# Varying a nanobody against a Burkholderiaceae isochorismatase

The target was an isochorismatase from Burkholderiaceae, possibly a single domain of it. The site lay mainly across its β-strands, where aromatic and aliphatic side chains mix with charged ones, and reached an adjacent helix.

Target sequence: MNRVTPIQHSPYTVSVYPIEQEPGLWFATYMIAEYRNGAERIVANVAMRHDTHRSEARARQAARRAGEHAAARLRQQ

Starting nanobody: QLQLVESGGGLVQAGGSMRLSCAASRNIIFYALGWHRQAPGKQRELVAKIVVDFTKYADSVKGRFTISRDNTKNTVYLQMNSLKVEDTAVYYCAAQRFNEPGLYWGQGTQVTVSS

Here is the predicted structure of the unmutated complex.
Amino acid sequence: MNRVTPIQHSPYTVSVYPIEQEPGLWFATYMIAEYRNGAERIVANVAMRHDTHRSEARARQAARRAGEHAAARLRQQ
Amino acid sequence: QLQLVESGGGLVQAGGSMRLSCAASRNIIFYALGWHRQAPGKQRELVAKIVVDFTKYADSVKGRFTISRDNTKNTVYLQMNSLKVEDTAVYYCAAQRFNEPGLYWGQGTQVTVSS
Repeated sequence: MNRVTPIQHSPYTVSVYPIEQEPGLWFATYMIAEYRNGAERIVANVAMRHDTHRSEARARQAARRAGEHAAARLRQQ
Repeated sequence: QLQLVESGGGLVQAGGSMRLSCAASRNIIFYALGWHRQAPGKQRELVAKIVVDFTKYADSVKGRFTISRDNTKNTVYLQMNSLKVEDTAVYYCAAQRFNEPGLYWGQGTQVTVSS
């Protein structure tokens, strides 16, 4: 029976929130959380105000892509 | 599960000021937060929303109301100035966690503006 060595680096998770700045004009915020020792803390909180889109779905997709990219960089550090 | 409790409502004369508070049972940093209101016979409407540092207001309250948050106290506020009789309503605190569709609601606090 093999022992599994605990991973010391906690996972980073990405969440997004779309914002309709005005009718038909969307951007989104992304947030990166780190879970460590049973606790959650925010390590990034970015409002993508200049990356606007005509739909909620496109704004979500853009923010998720940016947040996942940023989270990947954090995992490499 | 997030619980929200509003306070600070009551009776105030037109032209007066009032501050509503909404205490959350959990860390609010992961939530979009807002205030809604419902006057008798009307549908519930958004009054103010705060997401990170972005704020948005209903046209009818712009320049008079200010939403703010204190993440260390897990509390969101609505400062209401230059109150009008038409601001009379039950005010509800609302929260939506990022990536989730549902809203959490408080039980509401009555604001009554008399002339």

Numbering runs sequentially along each chain, without an antibody scheme. Every effect below reflects how a prediction model rated the interface, so structures and outcomes alike were computed, not measured. Each variant was made from, and compared with, the working design, meaning the best sequence up to that point.

## F30W and A32K

In the binder's CDR1, Phe30 lay against target Met31, Glu40 and Ile42, and Ala32 against target Tyr17. With F30W and A32K, predicted affinity decreased, and the nanobody could not be placed reliably. A long, charged lysine may fit poorly beside Tyr17, though the bulkier tryptophan could equally be responsible.

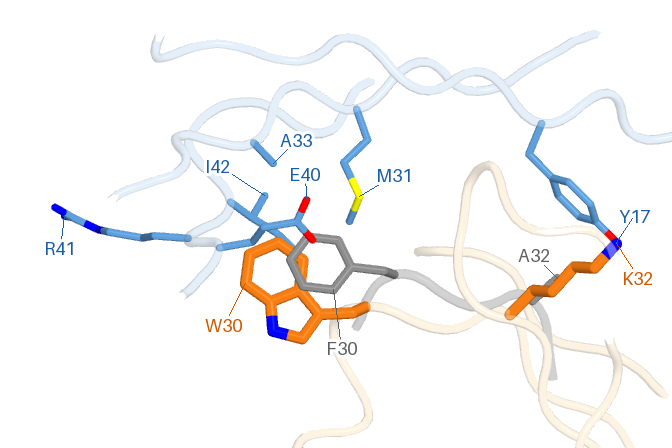
F30W and A32K, with old side chains in gray, new ones in orange, and target residues including Tyr17, Met31 and Ile42 in blue. Here and below, any dashes link polar atoms that lie close in one sampled model; the discussion ignores those that don't recur across predictions.

## K56H, F98K and N99V

Binder Lys56 hydrogen-bonded to the backbone of target Glu20. In CDR3, Phe98 covered target Ser15, Val16, Tyr17, Thr29 and Met31, while Asn99 touched Ser15 and hydrogen-bonded to target Arg64 and the Val16 backbone. The triple mutant scored far below the working design, with no dependable binding geometry. Putting a charge on the largely nonpolar patch under Phe98 was one plausible cause.

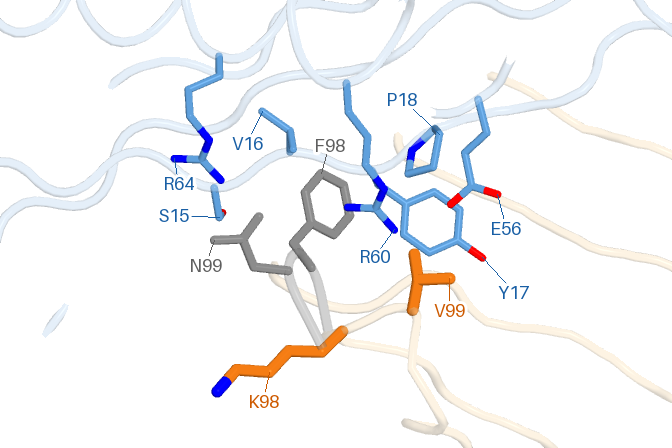
F98K and N99V, overlaid on the earlier design's pose, near target Ser15, Val16, Tyr17 and Arg64.

## V51Y

Val51, in CDR2, rested on target Tyr17 and Ile19. Tyrosine in its place decreased predicted affinity and left the pose uncertain. The space that held a compact valine was probably too tight for a ring.

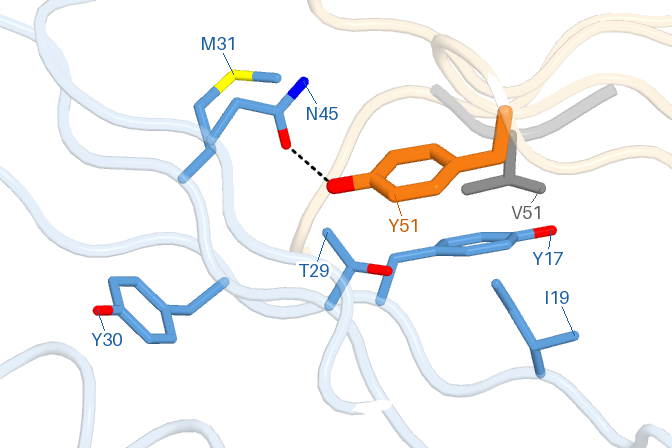
V51Y beside target Tyr17, Ile19 and Thr29.

## I29S and V51W

This variant put tryptophan at the same valine and serine at binder Ile29, which touched target Ile42. It scored below the working design and gave no trustworthy complex. Crowding at position 51 would agree with the tyrosine result, although the serine's share was unknown.

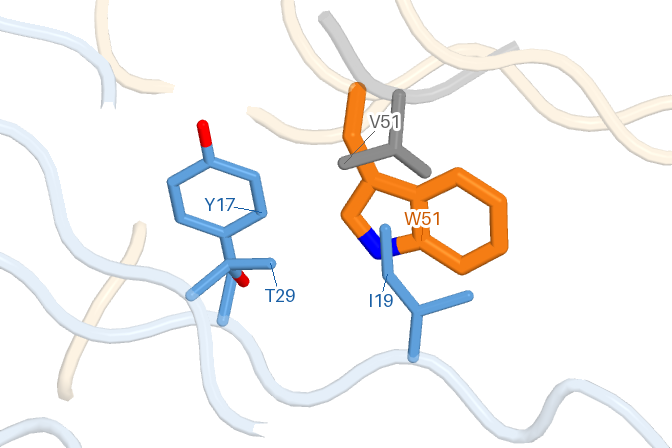
V51W with target Tyr17, Ile19 and Thr29.

## V52S, F54M and R97L

Binder Val52 contacted target Thr29 and Asn45, Phe54 sat on target Ile19 and Phe27, and Arg97 formed a salt bridge with target Glu40. Predicted affinity fell when all three were mutated, and the new contacts could not be read reliably. Losing the charge pair or the aromatic packing could have accounted for it.

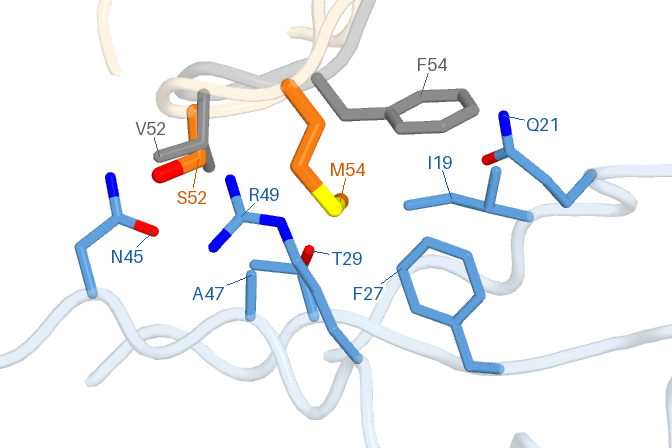
F54M and V52S near target Ile19, Phe27, Thr29 and Asn45.

## F30I

Here isoleucine alone replaced the Phe30 ring over target Met31, Glu40 and Ile42. The variant scored below the working design, without a settled pose. Hydrophobicity was apparently not enough, perhaps because a short, β-branched side chain lacks the ring's reach.

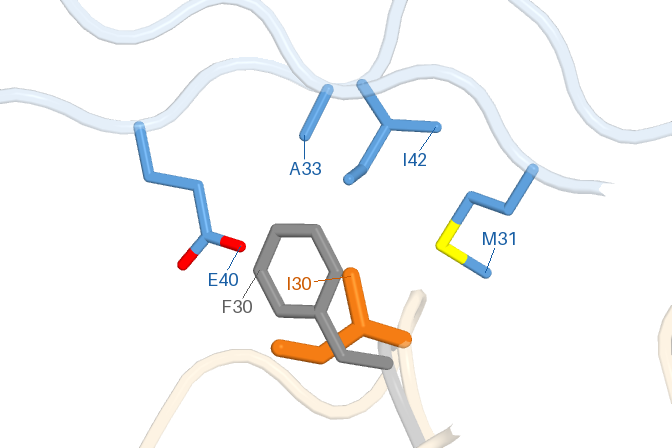
F30I against target Met31, Ala33, Glu40 and Ile42.

## F30M and E100Q

Phe30 became methionine, and binder Glu100, which had no persistent partner on the target, became glutamine. Predicted affinity was essentially unchanged, and the mutations were not kept. Met30 retained only the contact with target Met31, and Gln100 stayed unengaged. A flexible nonpolar chain may substitute for the ring, unless E100Q masked a loss.

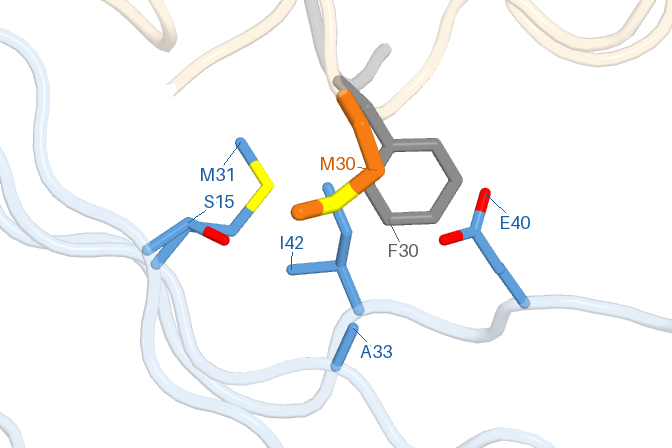
F30M near target Met31, Glu40 and Ile42.

## F30L, F98R and N99H

These mutations altered both binder phenylalanines that touched target Met31, along with Asn99 and its link to target Arg64. Predicted affinity decreased sharply, and no clear docking emerged. As with lysine earlier, a cation at position 98 was a likely culprit, but it was not tested alone.

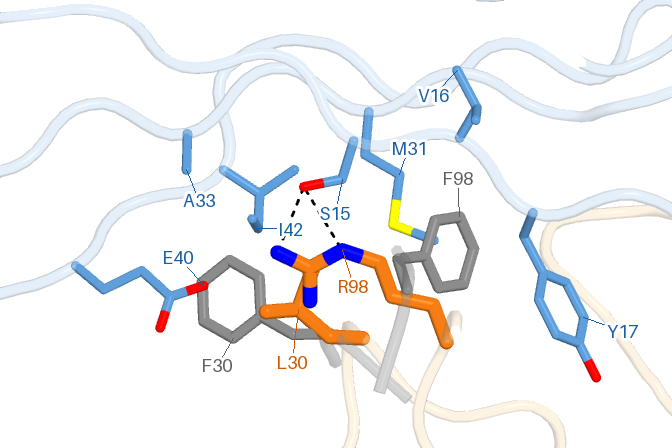
F98R and F30L among target Ser15, Tyr17, Met31 and Ile42.

## F30E

Glutamate replaced Phe30, whose neighbours included target Glu40 and Ile42. This variant scored below the working design, and its placement was unresolved. An acid here probably sacrificed nonpolar contact and may also have repelled Glu40.

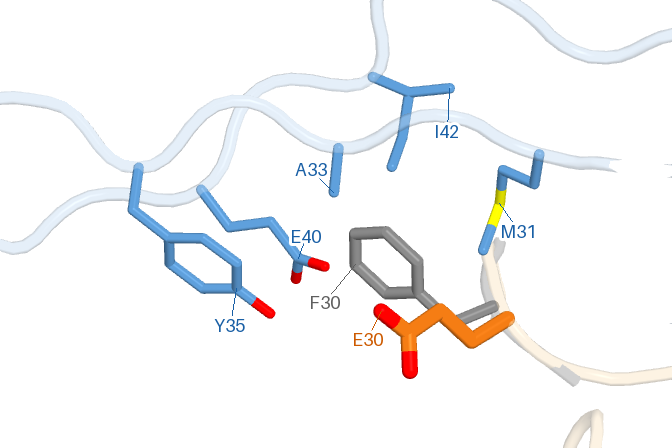
F30E beside target Met31, Glu40 and Ile42.

## F30D and N99F

Aspartate took over Phe30's place by target Glu40, and phenylalanine replaced Asn99 by target Val16 and Arg64. A large decrease in predicted affinity followed, with no credible pose. The penalty for an acid at position 30 may have been compounded by a ring at 99 that cannot make asparagine's hydrogen bonds.

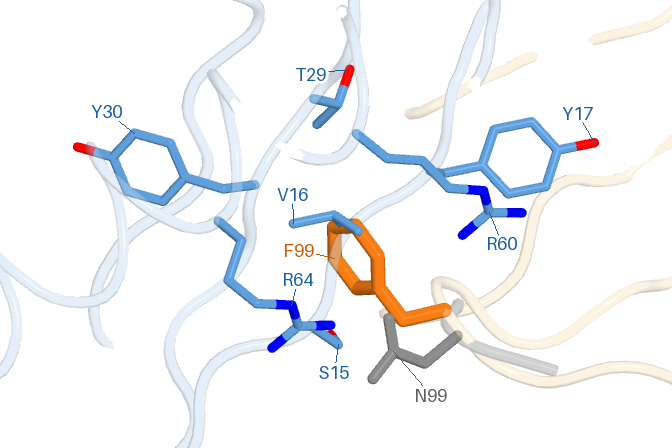
N99F, superimposed on the earlier design's pose, near target Ser15, Val16, Arg60 and Arg64.

## N99D

Asn99, hydrogen-bonded to target Arg64 and the Val16 backbone, became the similarly shaped aspartate. Predicted affinity increased, and this became the working design. Asp99 kept the Ser15 contact and the Val16 bond, added a backbone-to-backbone bond with Val16, and formed salt bridges with Arg60 and Arg64 on the target's helix. Charge complementarity was the likely gain, even though binder Val52 lost contact with target Thr29.

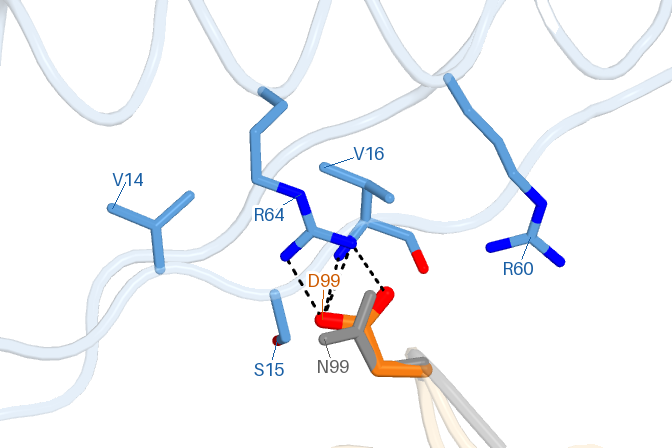
N99D with target Ser15, Val16, Arg60 and Arg64.

## I29Y, A32L and F98I

Binder Ile29 touched target Ile42, while Ala32 and Phe98 both met target Tyr17. Mutated together, they scored far below the working design. Tyr29 reached target Met31 as well as Ile42, but Leu32 found no stable contact, and Ile98 lacked the ring's contacts with Val16 and Thr29.

CDR2 contacts changed too. Binder Lys49 and Lys56 lost their hydrogen bonds to target Tyr17 and Glu20, and Val51 left target Ile19, while Val52 and Phe54 picked up target Met31 and Ala47, respectively. Reshaping the surface around Tyr17 seems to have disturbed the wider fit.

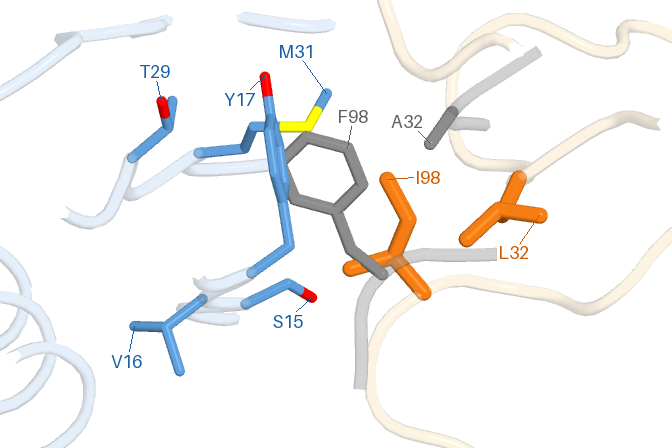
F98I and A32L around target Val16, Tyr17, Thr29 and Met31.

## F30N and Q96L

Binder Phe30 now lay against target Ala33, Glu40, Arg41 and Ile42, and Gln96 both leaned on and hydrogen-bonded to target Tyr17. Predicted affinity dropped steeply with this pair, leaving no interpretable complex. Leucine cannot supply that hydrogen bond and asparagine offers little nonpolar surface, so either could have contributed.

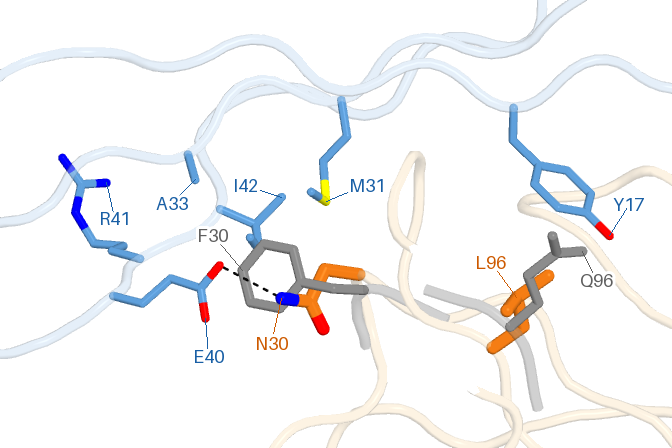
F30N and Q96L near target Tyr17, Glu40 and Ile42.

## F30S, A32R and F54L

This variant changed Phe30 by target Ile42, Ala32 by target Tyr17, and Phe54 by target Ile19 and Phe27. It scored far below the working design and could not be positioned with confidence. Removing two rings while inserting a large cation beside Tyr17 probably spoiled the packing.

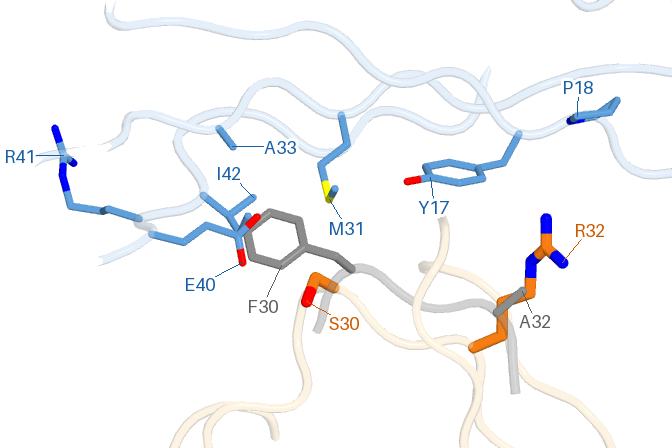
F30S and A32R with target Tyr17, Met31, Glu40 and Ile42.

## V52S, K56Y and E100S

Binder Val52 touched target Asn45, Lys56 bonded to the target's Glu20 backbone, and Glu100 still had no regular partner. The three mutations decreased predicted affinity. Ser52 gained a hydrogen bond to Asn45, but neither Tyr56 nor Ser100 held a contact. The lost lysine bond may have outweighed the new one.

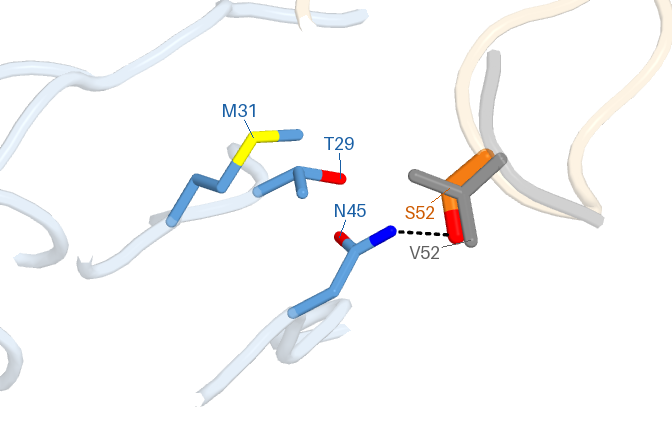
V52S beside target Thr29, Met31 and Asn45.

## I29G and D99G

Glycines replaced Ile29, against target Ile42, and Asp99, paired with target Arg60 and Arg64. The variant scored above the working design, and both mutations were carried forward.

The Gly29 backbone hydrogen-bonded to target Asn45, and binder Val52 regained target Thr29. Binder Asp53, already salt-bridged to target Arg49, added a backbone hydrogen bond to it. However, Gly99 only grazed target Ser15 and Val16, the aspartate's salt bridges were gone, and Phe98 lost Ser15 and Val16. A more pliable CDR1 may have allowed a fit that outweighed these losses, but neither glycine was tested alone.

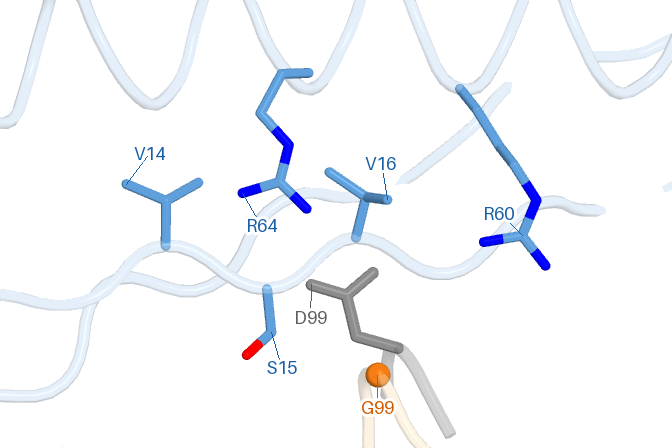
D99G near target Ser15, Val16, Arg60 and Arg64.

## F54E, K56N and Q96Y

Binder Phe54 now contacted target Ile19, Gln21 and Phe27, while Lys56 and Gln96 kept their bonds to target Glu20 and Tyr17. Mutating all three greatly decreased predicted affinity, and the binding mode became uncertain. Possible causes were a carboxylate on a hydrophobic patch, a shorter reach at position 56, and crowding at Tyr17.

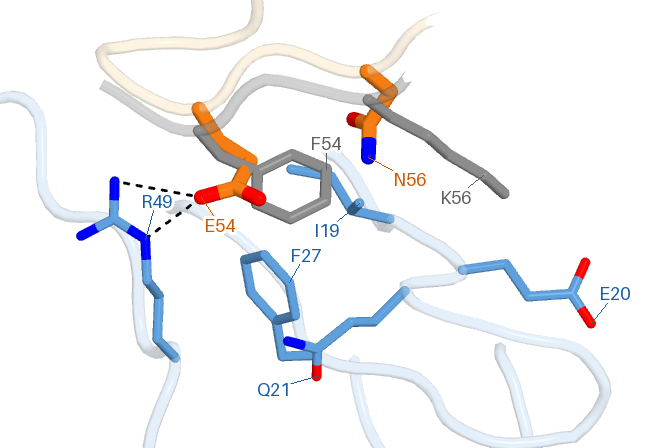
F54E and K56N beside target Ile19, Glu20, Gln21 and Phe27.

## V52G, F54Y and G99D

Binder Val52 lay on target Thr29 and Asn45, Phe54 on the patch around target Phe27, and Gly99 brushed target Ser15 and Val16. With these mutations predicted affinity increased, and the variant became the working design.

Asp99 recovered its Val16 hydrogen bonds and its salt bridges to target Arg60 and Arg64, and Phe98 again covered Ser15 and Val16. Tyr54 rested on target Ile19, Phe27 and Arg49, whereas Gly52 hardly reached Asn45 and binder Asp53 lost its bonds to Arg49. A benefit from aspartate would match N99D, but the three contributions were not separated.

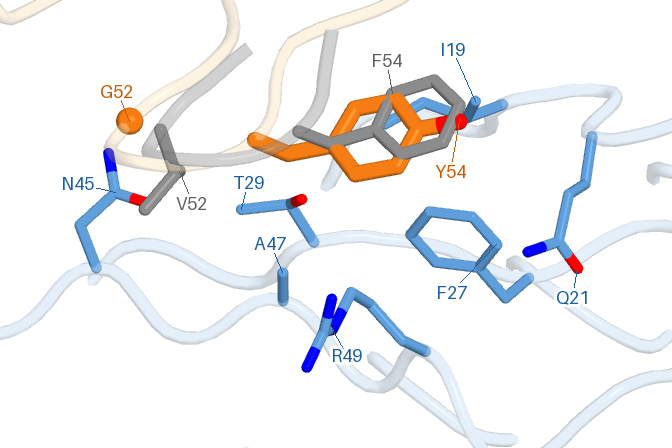
F54Y and V52G among target Ile19, Phe27, Asn45 and Arg49.

## The design with I29G, V52G, F54Y and N99D

That last variant was the best overall. It scored far above the starting nanobody, and its interface was predicted with confidence.

Final sequence: QLQLVESGGGLVQAGGSMRLSCAASRNIGFYALGWHRQAPGKQRELVAKIVGDYTKYADSVKGRFTISRDNTKNTVYLQMNSLKVEDTAVYYCAAQRFDEPGLYWGQGTQVTVSS

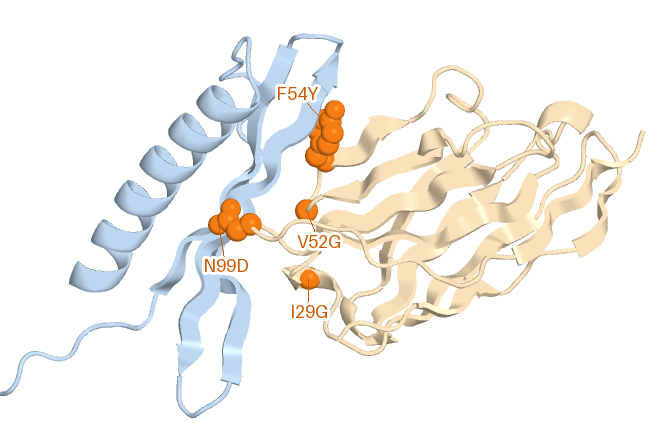
The whole final complex, with the target pale blue, the binder pale orange, and side chains that differ from the start as orange spheres.

## What the predictions favored

The modelled interface centred on target Tyr17, enclosed by binder Ala32, Val51, Gln96 and Phe98 and hydrogen-bonded by Lys49 and Gln96. The predictions favored a compact side chain over a large aromatic at 51. They also appeared to favor a small residue at 32, glutamine at 96 and phenylalanine at 98, though that evidence came only from combined mutations.

Around this core, binder position 30 suited phenylalanine, or perhaps methionine, and position 54 an aromatic ring over target Ile19 and Phe27. Lys56 and Arg97 supplied polar links to target Glu20 and Glu40. Aspartate at 99, facing the helix arginines, was the only gain isolated by a single mutation, although glycine there also featured in an improved variant. Glycines at 29 and 52 were accommodated, with their individual value unknown.

The predictions argued against isoleucine or an acid at binder position 30 and, less directly, against bulk at 32, a cation at 98, an acid at 54, or giving up Lys56.